Interviewer: The target is Peroxin-14 from Trypanosoma, with this sequence: GAMAWPEESEKRKRVSSAVQFLHDSRVKITPAANKIQFLKSKGLTTEEVCEAFEKAGQTIPLDEIKKIMN

The starting binder is a nanobody: QVQLQESGGGLVQAGGSLRLSCAASERTLLFLDVGWFRQGPGKEREFAAAISWNGRSTYYADSVKGRFTISRDNDKNTVYLQMNSLKPDDTAVYYCAASFFVPPRGYRDQSGYDYWGQGTQVTVSS

Folding the sequences together gives this model.
Amino acid sequence: GAMAWPEESEKRKRVSSAVQFLHDSRVKITPAANKIQFLKSKGLTTEEVCEAFEKAGQTIPLDEIKKIMN
Amino acid sequence: QVQLQESGGGLVQAGGSLRLSCAASERTLLFLDVGWFRQGPGKEREFAAAISWNGRSTYYADSVKGRFTISRDNDKNTVYLQMNSLKPDDTAVYYCAASFFVPPRGYRDQSGYDYWGQGTQVTVSS
């Protein structure tokens, strides 16, 4: 419905911003746990964090992401 | 990389107002702390105003406090600098700057910002 479109737009913004963050040269050399914690602090869901790492071409085990997001 | 674009500059009479905008072209400013800096004729670039990524903290140079207001509109992916009661001394090129990692107490320091726009000219006539 119409309500899902605004939420989907906000999800797209969060994921796009997360990908920008992950491509930053200082962030690329930062431990994965710190990157995940940063994204958690910005309000991303586990699903959004996973999508961001995938789009950034950075392989992080799903269990590691889940551990930090919980 | 994040690319920033300023707009809204121009010529205005003293006492007038302008609103500057800072936007990222294809990417959101959502996670970025943003600052405005300015460089007047023959002067070094100086801090004007800054806003944290979540909008909860704002900072102003003493020379603009009470006259300038920084704000952000995440729906429009834009940070604004509303400039009221403009004076000839406000004449400068105004630069938008941003970073994911502005250090604590570093919002006023241009070295704390990684991404910079090309600047927009503000000219305040007598």

Where do they meet?

Designer: Numbering each chain sequentially, the site spans the target's helical residues from Glu10 to Phe21, the loop from Asp24 to Val27, and a patch around Phe38, Lys42 and Leu44. The nanobody reaches it mainly through CDR1 and CDR3. All structures and binding changes here come from a model's predictions, not from measurements.

Interviewer: The binder's Arg27, in CDR1, rests against target Gln20. Does p.Arg27His make it stickier?

Designer: Yes, it is predicted to be stickier, and this design becomes the baseline. Histidine keeps the packing and adds a hydrogen bond to Gln20. Its compact ring may present a polar group to that amide more readily than a long, flexible arginine.

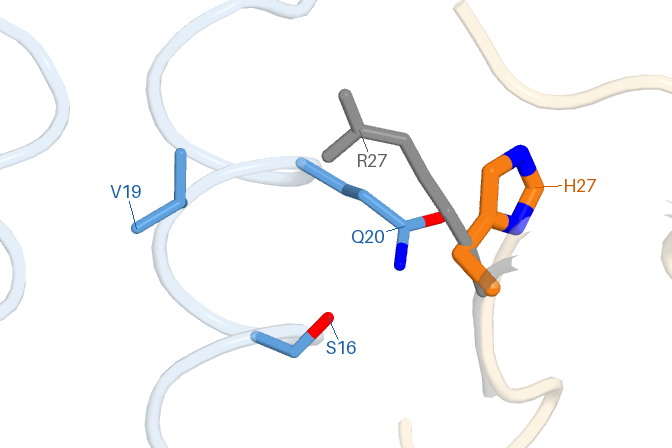
p.Arg27His near target Ser16, Val19 and Gln20, with the old side chain gray, the new one orange and the target's residues blue. Throughout, dashed lines are the polar contacts of just the one model drawn; the text counts only contacts that most of the models share.

Interviewer: In CDR3, Asp114 forms a salt bridge with target Arg26 and lies near target Asp24. Would p.Asp114Phe change binding?

Designer: Yes, modelled binding is stronger, so the mutation stays. Phenylalanine gives up the salt bridge but packs against Arg26. An aromatic face suits arginine's flat guanidinium group, and removing the negative charge beside Asp24 probably helps too.

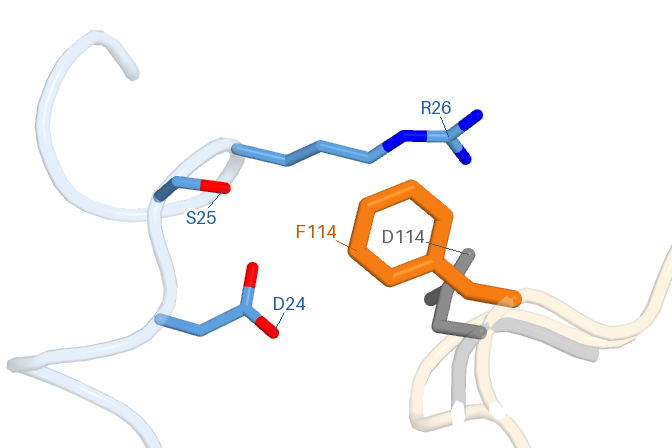
p.Asp114Phe with target Asp24, Ser25 and Arg26.

Interviewer: Leu30, in CDR1, touches target Lys13 and Ser17. How does p.Leu30Arg compare with the baseline?

Designer: It is predicted to bind more weakly, so leucine remains. Arginine forms a salt bridge with target Glu10 and packs along Lys13, Arg14 and Ser17, but brings its charge close to Arg14. The binder's Val2 and His27 lose their packing on target Gln20, while His27 gains a backbone hydrogen bond to Ser17 and binder Thr28 trades its backbone bond to Gln20 for packing. Repulsion and this rearrangement may outweigh the salt bridge here.

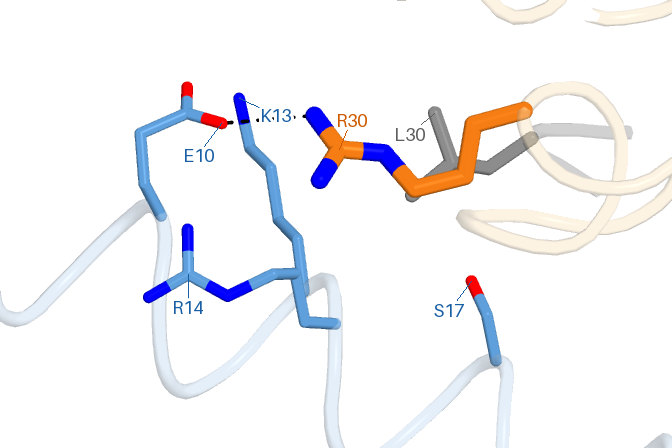
p.Leu30Arg with target Glu10, Lys13, Arg14 and Ser17.

Interviewer: Tyr115, in CDR3, hydrogen-bonds to target Asp24. Is the binder stickier with p.Tyr115Thr?

Designer: No, it is predicted to be far less sticky, and we keep tyrosine. The model cannot place the binder reliably. Threonine has a hydroxyl too, but probably lacks the bulk and reach of the ring.

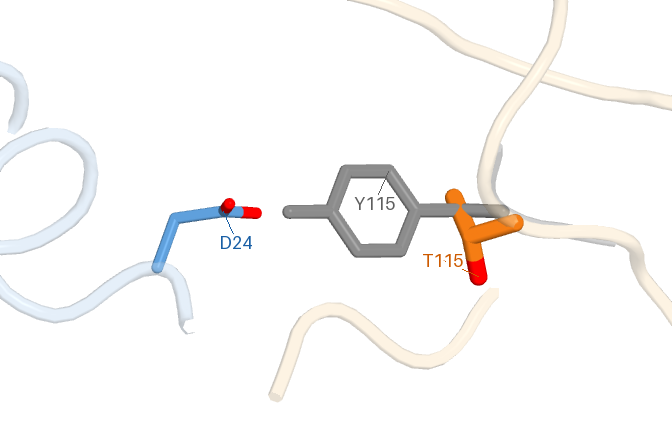
p.Tyr115Thr laid onto the earlier design's pose, with target Asp24.

Interviewer: Would p.Leu30Tyr, replacing the leucine against target Lys13 and Ser17, make a difference?

Designer: Yes, computed binding is weaker, and the baseline stands. Tyrosine hydrogen-bonds to target Glu10 and packs on Lys13 and Arg14, but the Ser17 contact goes, as does binder Val2's contact with Gln20. The rigid ring may fit this stretch of helix less well.

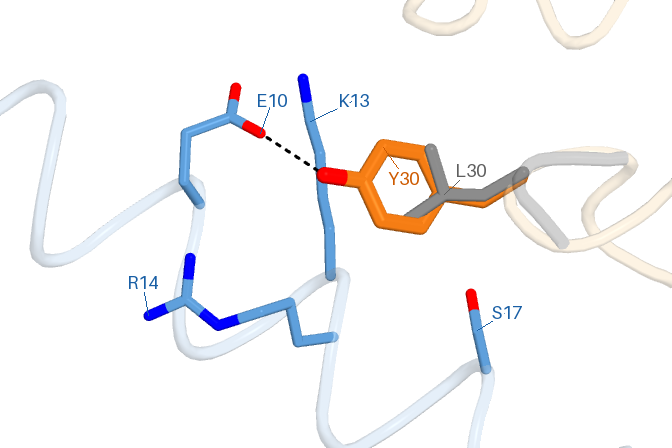
p.Leu30Tyr with target Glu10, Lys13, Arg14 and Ser17.

Interviewer: Phe31, in CDR1, sits among target Arg14, Ser17, Ala18, Phe38, Lys42 and Leu44. Describe binding with p.Phe31Asp.

Designer: It is predicted to be far weaker, with no dependable pose, so phenylalanine stays. Despite the positive residues nearby, this looks like a largely hydrophobic pocket, which a small, charged side chain would fill poorly.

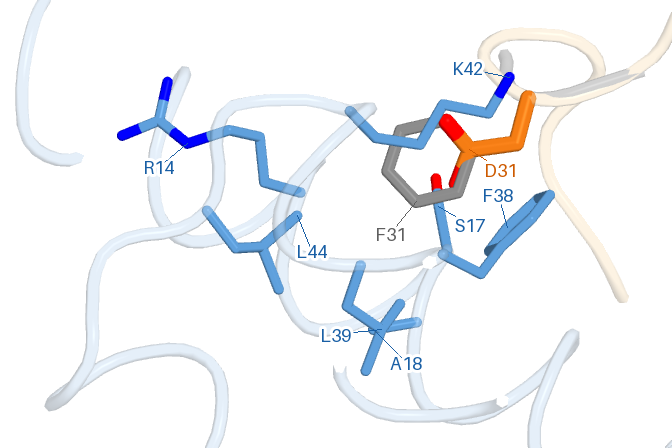
p.Phe31Asp laid onto the earlier design's pose, with target residues including Ala18, Phe38, Lys42 and Leu44.

Interviewer: Phe100, in CDR3, contacts target Gln20, Phe21, Asp24 and Phe38. Does p.Phe100Tyr add stickiness?

Designer: Yes, in the prediction it does, and this is the new baseline. The ring still packs on Phe21, Asp24 and Phe38, and there is now a hydrogen bond to Gln20, although binder Val2 loses touch with that residue. The hydroxyl seems to suit the polar edge of this aromatic patch.

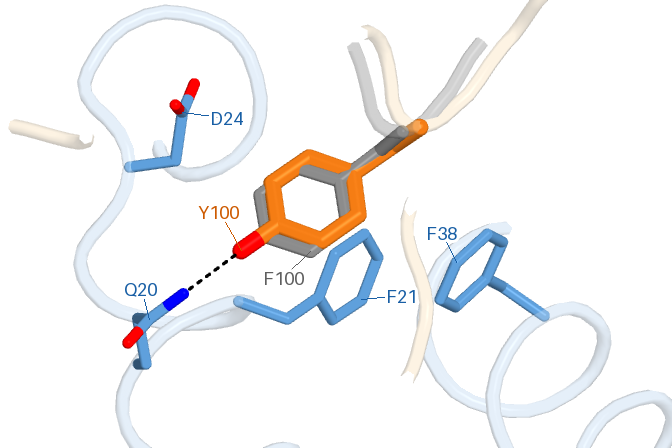
p.Phe100Tyr with target Gln20, Phe21, Asp24 and Phe38.

Interviewer: The binder's Phe114 lies against target Arg26. Would p.Phe114Glu alter binding?

Designer: Yes, the model expects weaker binding, so we retain phenylalanine. Glutamate both packs on Arg26 and forms a salt bridge with it. As with the original aspartate, pairing charges seems worth less here than supplying a ring, perhaps because water competes for the charged groups.

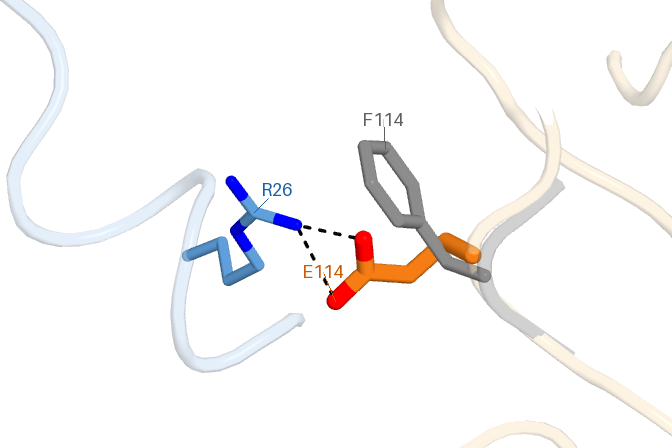
p.Phe114Glu with target Arg26.

Interviewer: What about p.Phe31Ala, at the binder's contact with target Ala18, Phe38, Leu44 and their neighbors?

Designer: Predicted binding is much weaker than the baseline's, and the mutation is dropped. No convincing pose emerges. Alanine adds no charge, so losing the ring's packing appears to be damaging in itself.

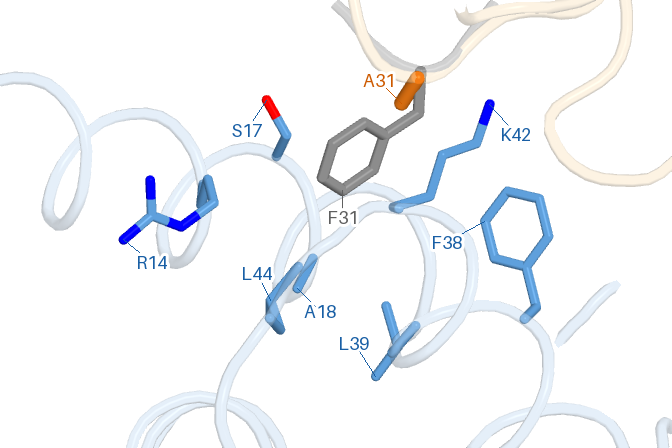
p.Phe31Ala with target residues including Ala18, Phe38, Leu39 and Leu44.

Interviewer: The baseline's Leu30 still touches target Lys13 and Ser17. Does p.Leu30Arg make this version stickier?

Designer: Yes, this time it is predicted to be stickier, and Arg30 is carried forward. It again forms a salt bridge with Glu10 and packs along Lys13, Arg14 and Ser17, now with Lys13 as the nearby like charge. No contacts are lost elsewhere.

Interviewer: Why does the same mutation give a different answer?

Designer: The two backgrounds differ only by p.Phe100Tyr. Tyrosine may let the interface accommodate arginine at less cost, but the contacts don't establish how.

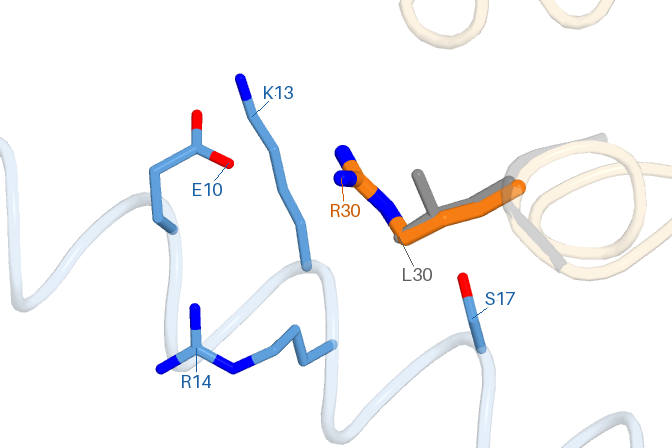
p.Leu30Arg in the Tyr100 background, with target Glu10, Lys13, Arg14 and Ser17.

Interviewer: Would p.Tyr115Met, replacing the binder's hydrogen-bond partner for target Asp24, bind any differently?

Designer: Yes, far more weakly by the model's estimate, so the baseline holds. The binder's placement becomes uncertain. Methionine is long and hydrophobic, but apparently a flexible chain cannot stand in for the flat ring.

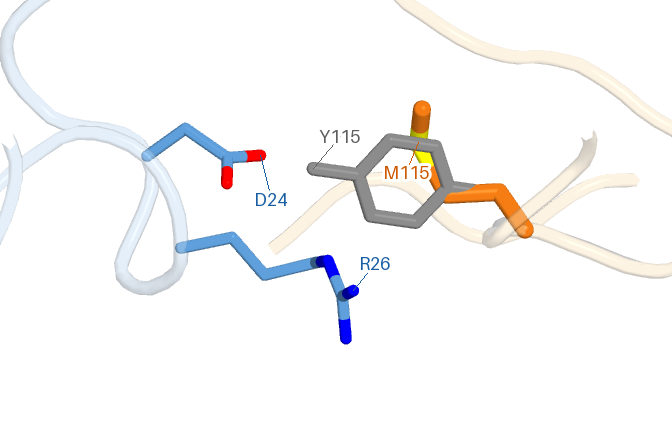
p.Tyr115Met laid onto the earlier design's pose, with target Asp24 and Arg26.

Interviewer: Phe31 now contacts target Ser17, Ala18, Phe38, Lys42 and Leu44. How does p.Phe31Ile compare?

Designer: It is expected to bind far more weakly and is set aside. The model finds no trustworthy arrangement. Isoleucine is hydrophobic but shorter and branched, which suggests that this pocket also demands size and shape.

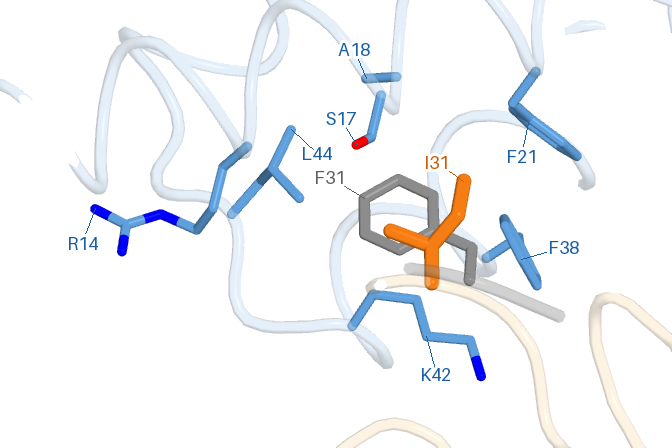
p.Phe31Ile with target residues including Ala18, Phe21, Phe38 and Leu44.

Interviewer: The binder's Arg30 pairs with target Glu10 and lies along Lys13, Arg14 and Ser17. Is p.Arg30Ser stickier?

Designer: No, it is predicted to be much less sticky, so arginine stays. Serine makes only a hydrogen bond to Ser17, and binder His27 loses its packing on target Ser16. One short polar contact probably cannot replace both the salt bridge and the packing along the helix.

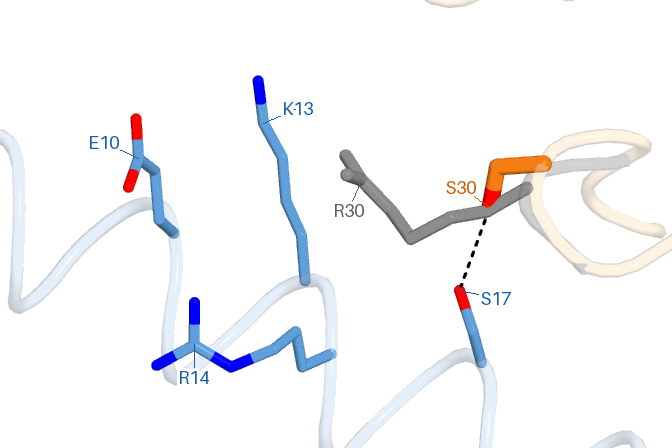
p.Arg30Ser with target Glu10, Lys13, Arg14 and Ser17.

Interviewer: Would p.Phe31Gln, in the pocket by target Ala18, Phe38 and Leu44, change binding?

Designer: Yes, computed binding falls sharply, and Phe31 is retained. The pose is unresolved. Glutamine has some length, but its polar amide is presumably a poor match for those nonpolar surfaces.

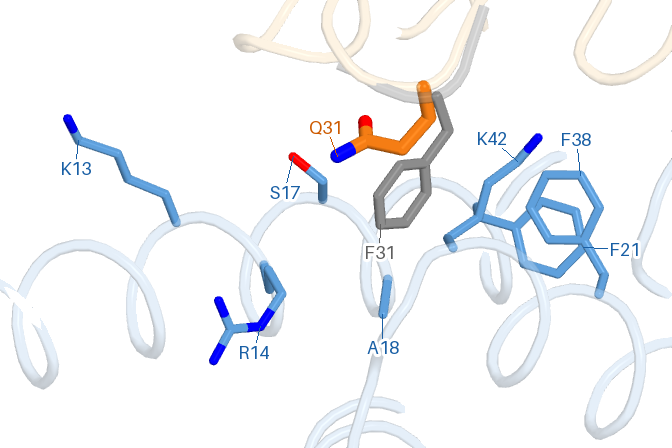
p.Phe31Gln laid onto the earlier design's pose, with target residues including Ala18, Phe21, Phe38 and Lys42.

Interviewer: Describe p.Tyr115Phe, at the binder's hydrogen bond to target Asp24.

Designer: It is predicted to bind about as well as the baseline, which keeps tyrosine. Phenylalanine only grazes Asp24 and has no hydroxyl to offer it. That suggests the ring matters more than the hydrogen bond, perhaps by supporting the shape of CDR3.

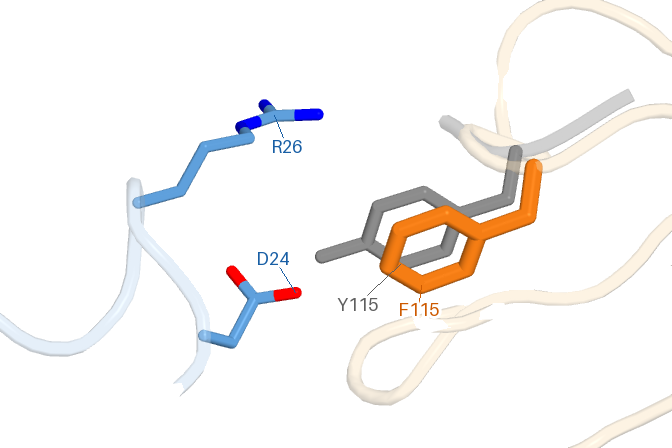
p.Tyr115Phe with target Asp24 and Arg26.

Interviewer: Does p.Tyr115Asn, at the same contact with target Asp24, make the binder stickier?

Designer: No, the model makes it far less sticky, and it isn't kept. The binder shifts on the target, and asparagine finds no lasting contact. Being able to donate a hydrogen bond seems insufficient in a short side chain without a ring.

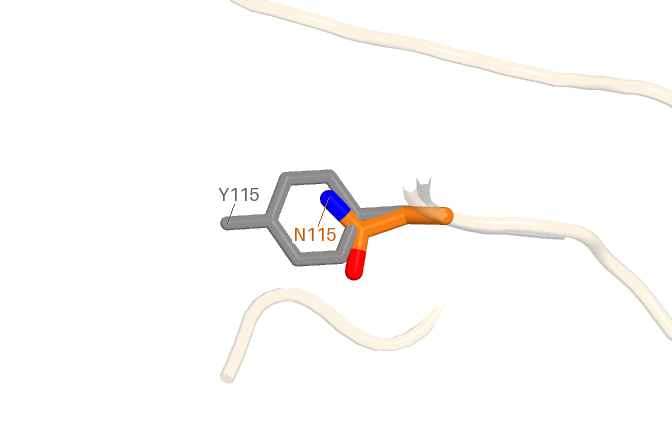
p.Tyr115Asn with the old binder laid onto the new pose and no target residue close enough to draw.

Interviewer: With Arg30 in the binder, Phe114 still rests on target Arg26. Would p.Phe114Glu make a difference here?

Designer: Yes, predicted binding is far weaker, so phenylalanine remains. This time the model cannot settle on a pose. The direction again suggests a preference for a ring over an acid, though the contacts don't explain the larger drop.

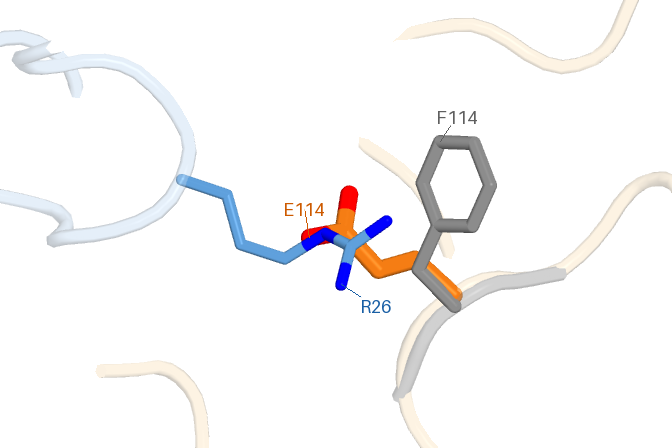
p.Phe114Glu laid onto the earlier design's pose, with target Arg26.

Interviewer: How does binding compare when p.Tyr115His replaces the tyrosine bonded to target Asp24?

Designer: It is essentially the same in the prediction, and the baseline is unchanged. Histidine keeps a hydrogen bond to Asp24. What it shares with both tyrosine and phenylalanine is a flat aromatic ring, the likely requirement here.

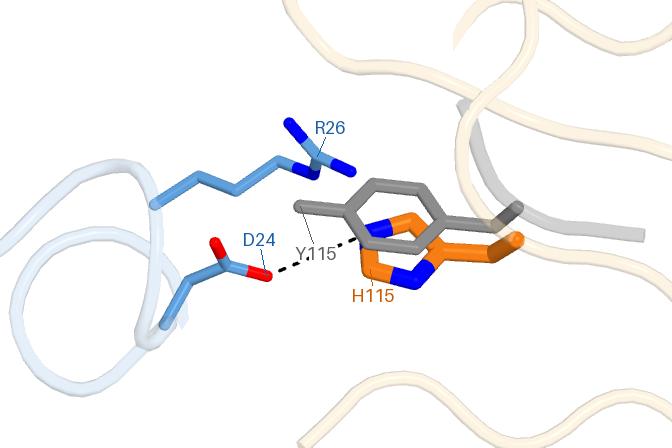
p.Tyr115His with target Asp24 and Arg26.

Interviewer: Is the binder stickier with p.Phe31Thr, replacing the ring among target Ser17, Ala18, Phe38, Lys42 and Leu44?

Designer: No, it is predicted to be far less sticky, and phenylalanine stays. The model gives no reliable placement. Small, branched and partly polar, threonine probably leaves much of the pocket empty.

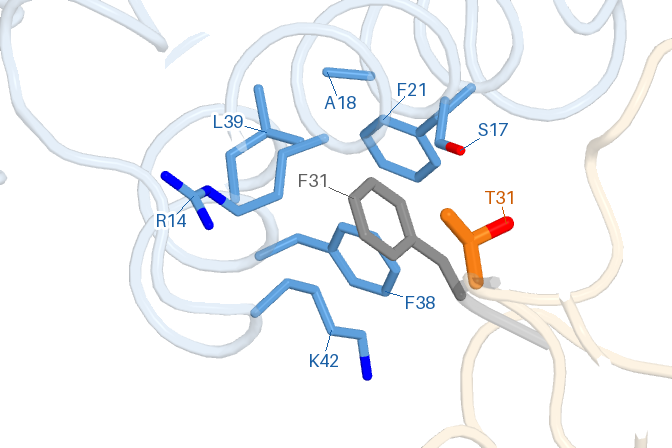
p.Phe31Thr laid onto the earlier design's pose, with target residues including Ala18, Phe21, Phe38 and Lys42.

Interviewer: Which design is best overall?

Designer: The one carrying p.Arg27His + p.Leu30Arg + p.Phe100Tyr + p.Asp114Phe. It is predicted to bind far better than the starting nanobody, with a confidently modelled interface. Its sequence is: QVQLQESGGGLVQAGGSLRLSCAASEHTLRFLDVGWFRQGPGKEREFAAAISWNGRSTYYADSVKGRFTISRDNDKNTVYLQMNSLKPDDTAVYYCAASYFVPPRGYRDQSGYFYWGQGTQVTVSS

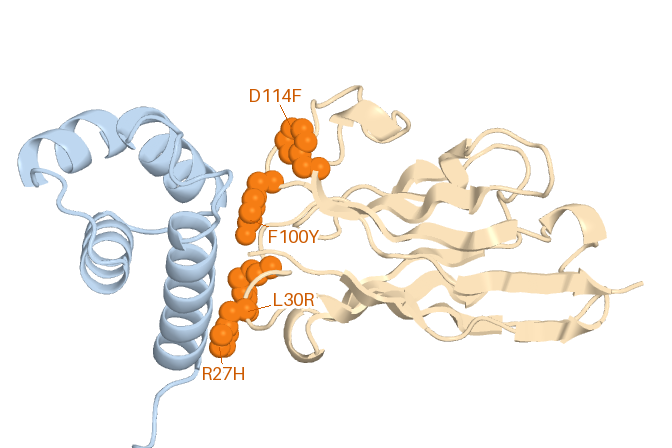
The final complex, with the target pale blue, the binder pale orange and side chains that differ from the start as orange spheres.

Interviewer: What does this target want from a binder?

Designer: The predictions favor an aromatic core. The binder's Phe31 fills the pocket by target Ala18, Phe38 and Leu44, and every replacement tried loses heavily, though none is aromatic. Binder Tyr100 and Phe101 cover target Phe21 and Phe38, and Trp53 rests on target Lys42; the latter two binder positions are untested. At the target's loop, the predictions favor phenylalanine at binder position 114 against Arg26, and a ring at 115 beside Asp24, whether tyrosine, phenylalanine or histidine.

Along the target's helix, they favor histidine at binder position 27 and, with Tyr100 present, a long arginine at 30 that reaches Glu10. Individual hydrogen bonds deserve caution: those that His27 and Tyr100 first make to target Gln20 are absent from the final model, where His27 contacts Ser16 and Ser17 instead.

The choices to avoid in the binder are smaller, non-aromatic side chains at 31, ringless ones at 115, serine or tyrosine at 30, and an acid at 114, even when it can form a salt bridge.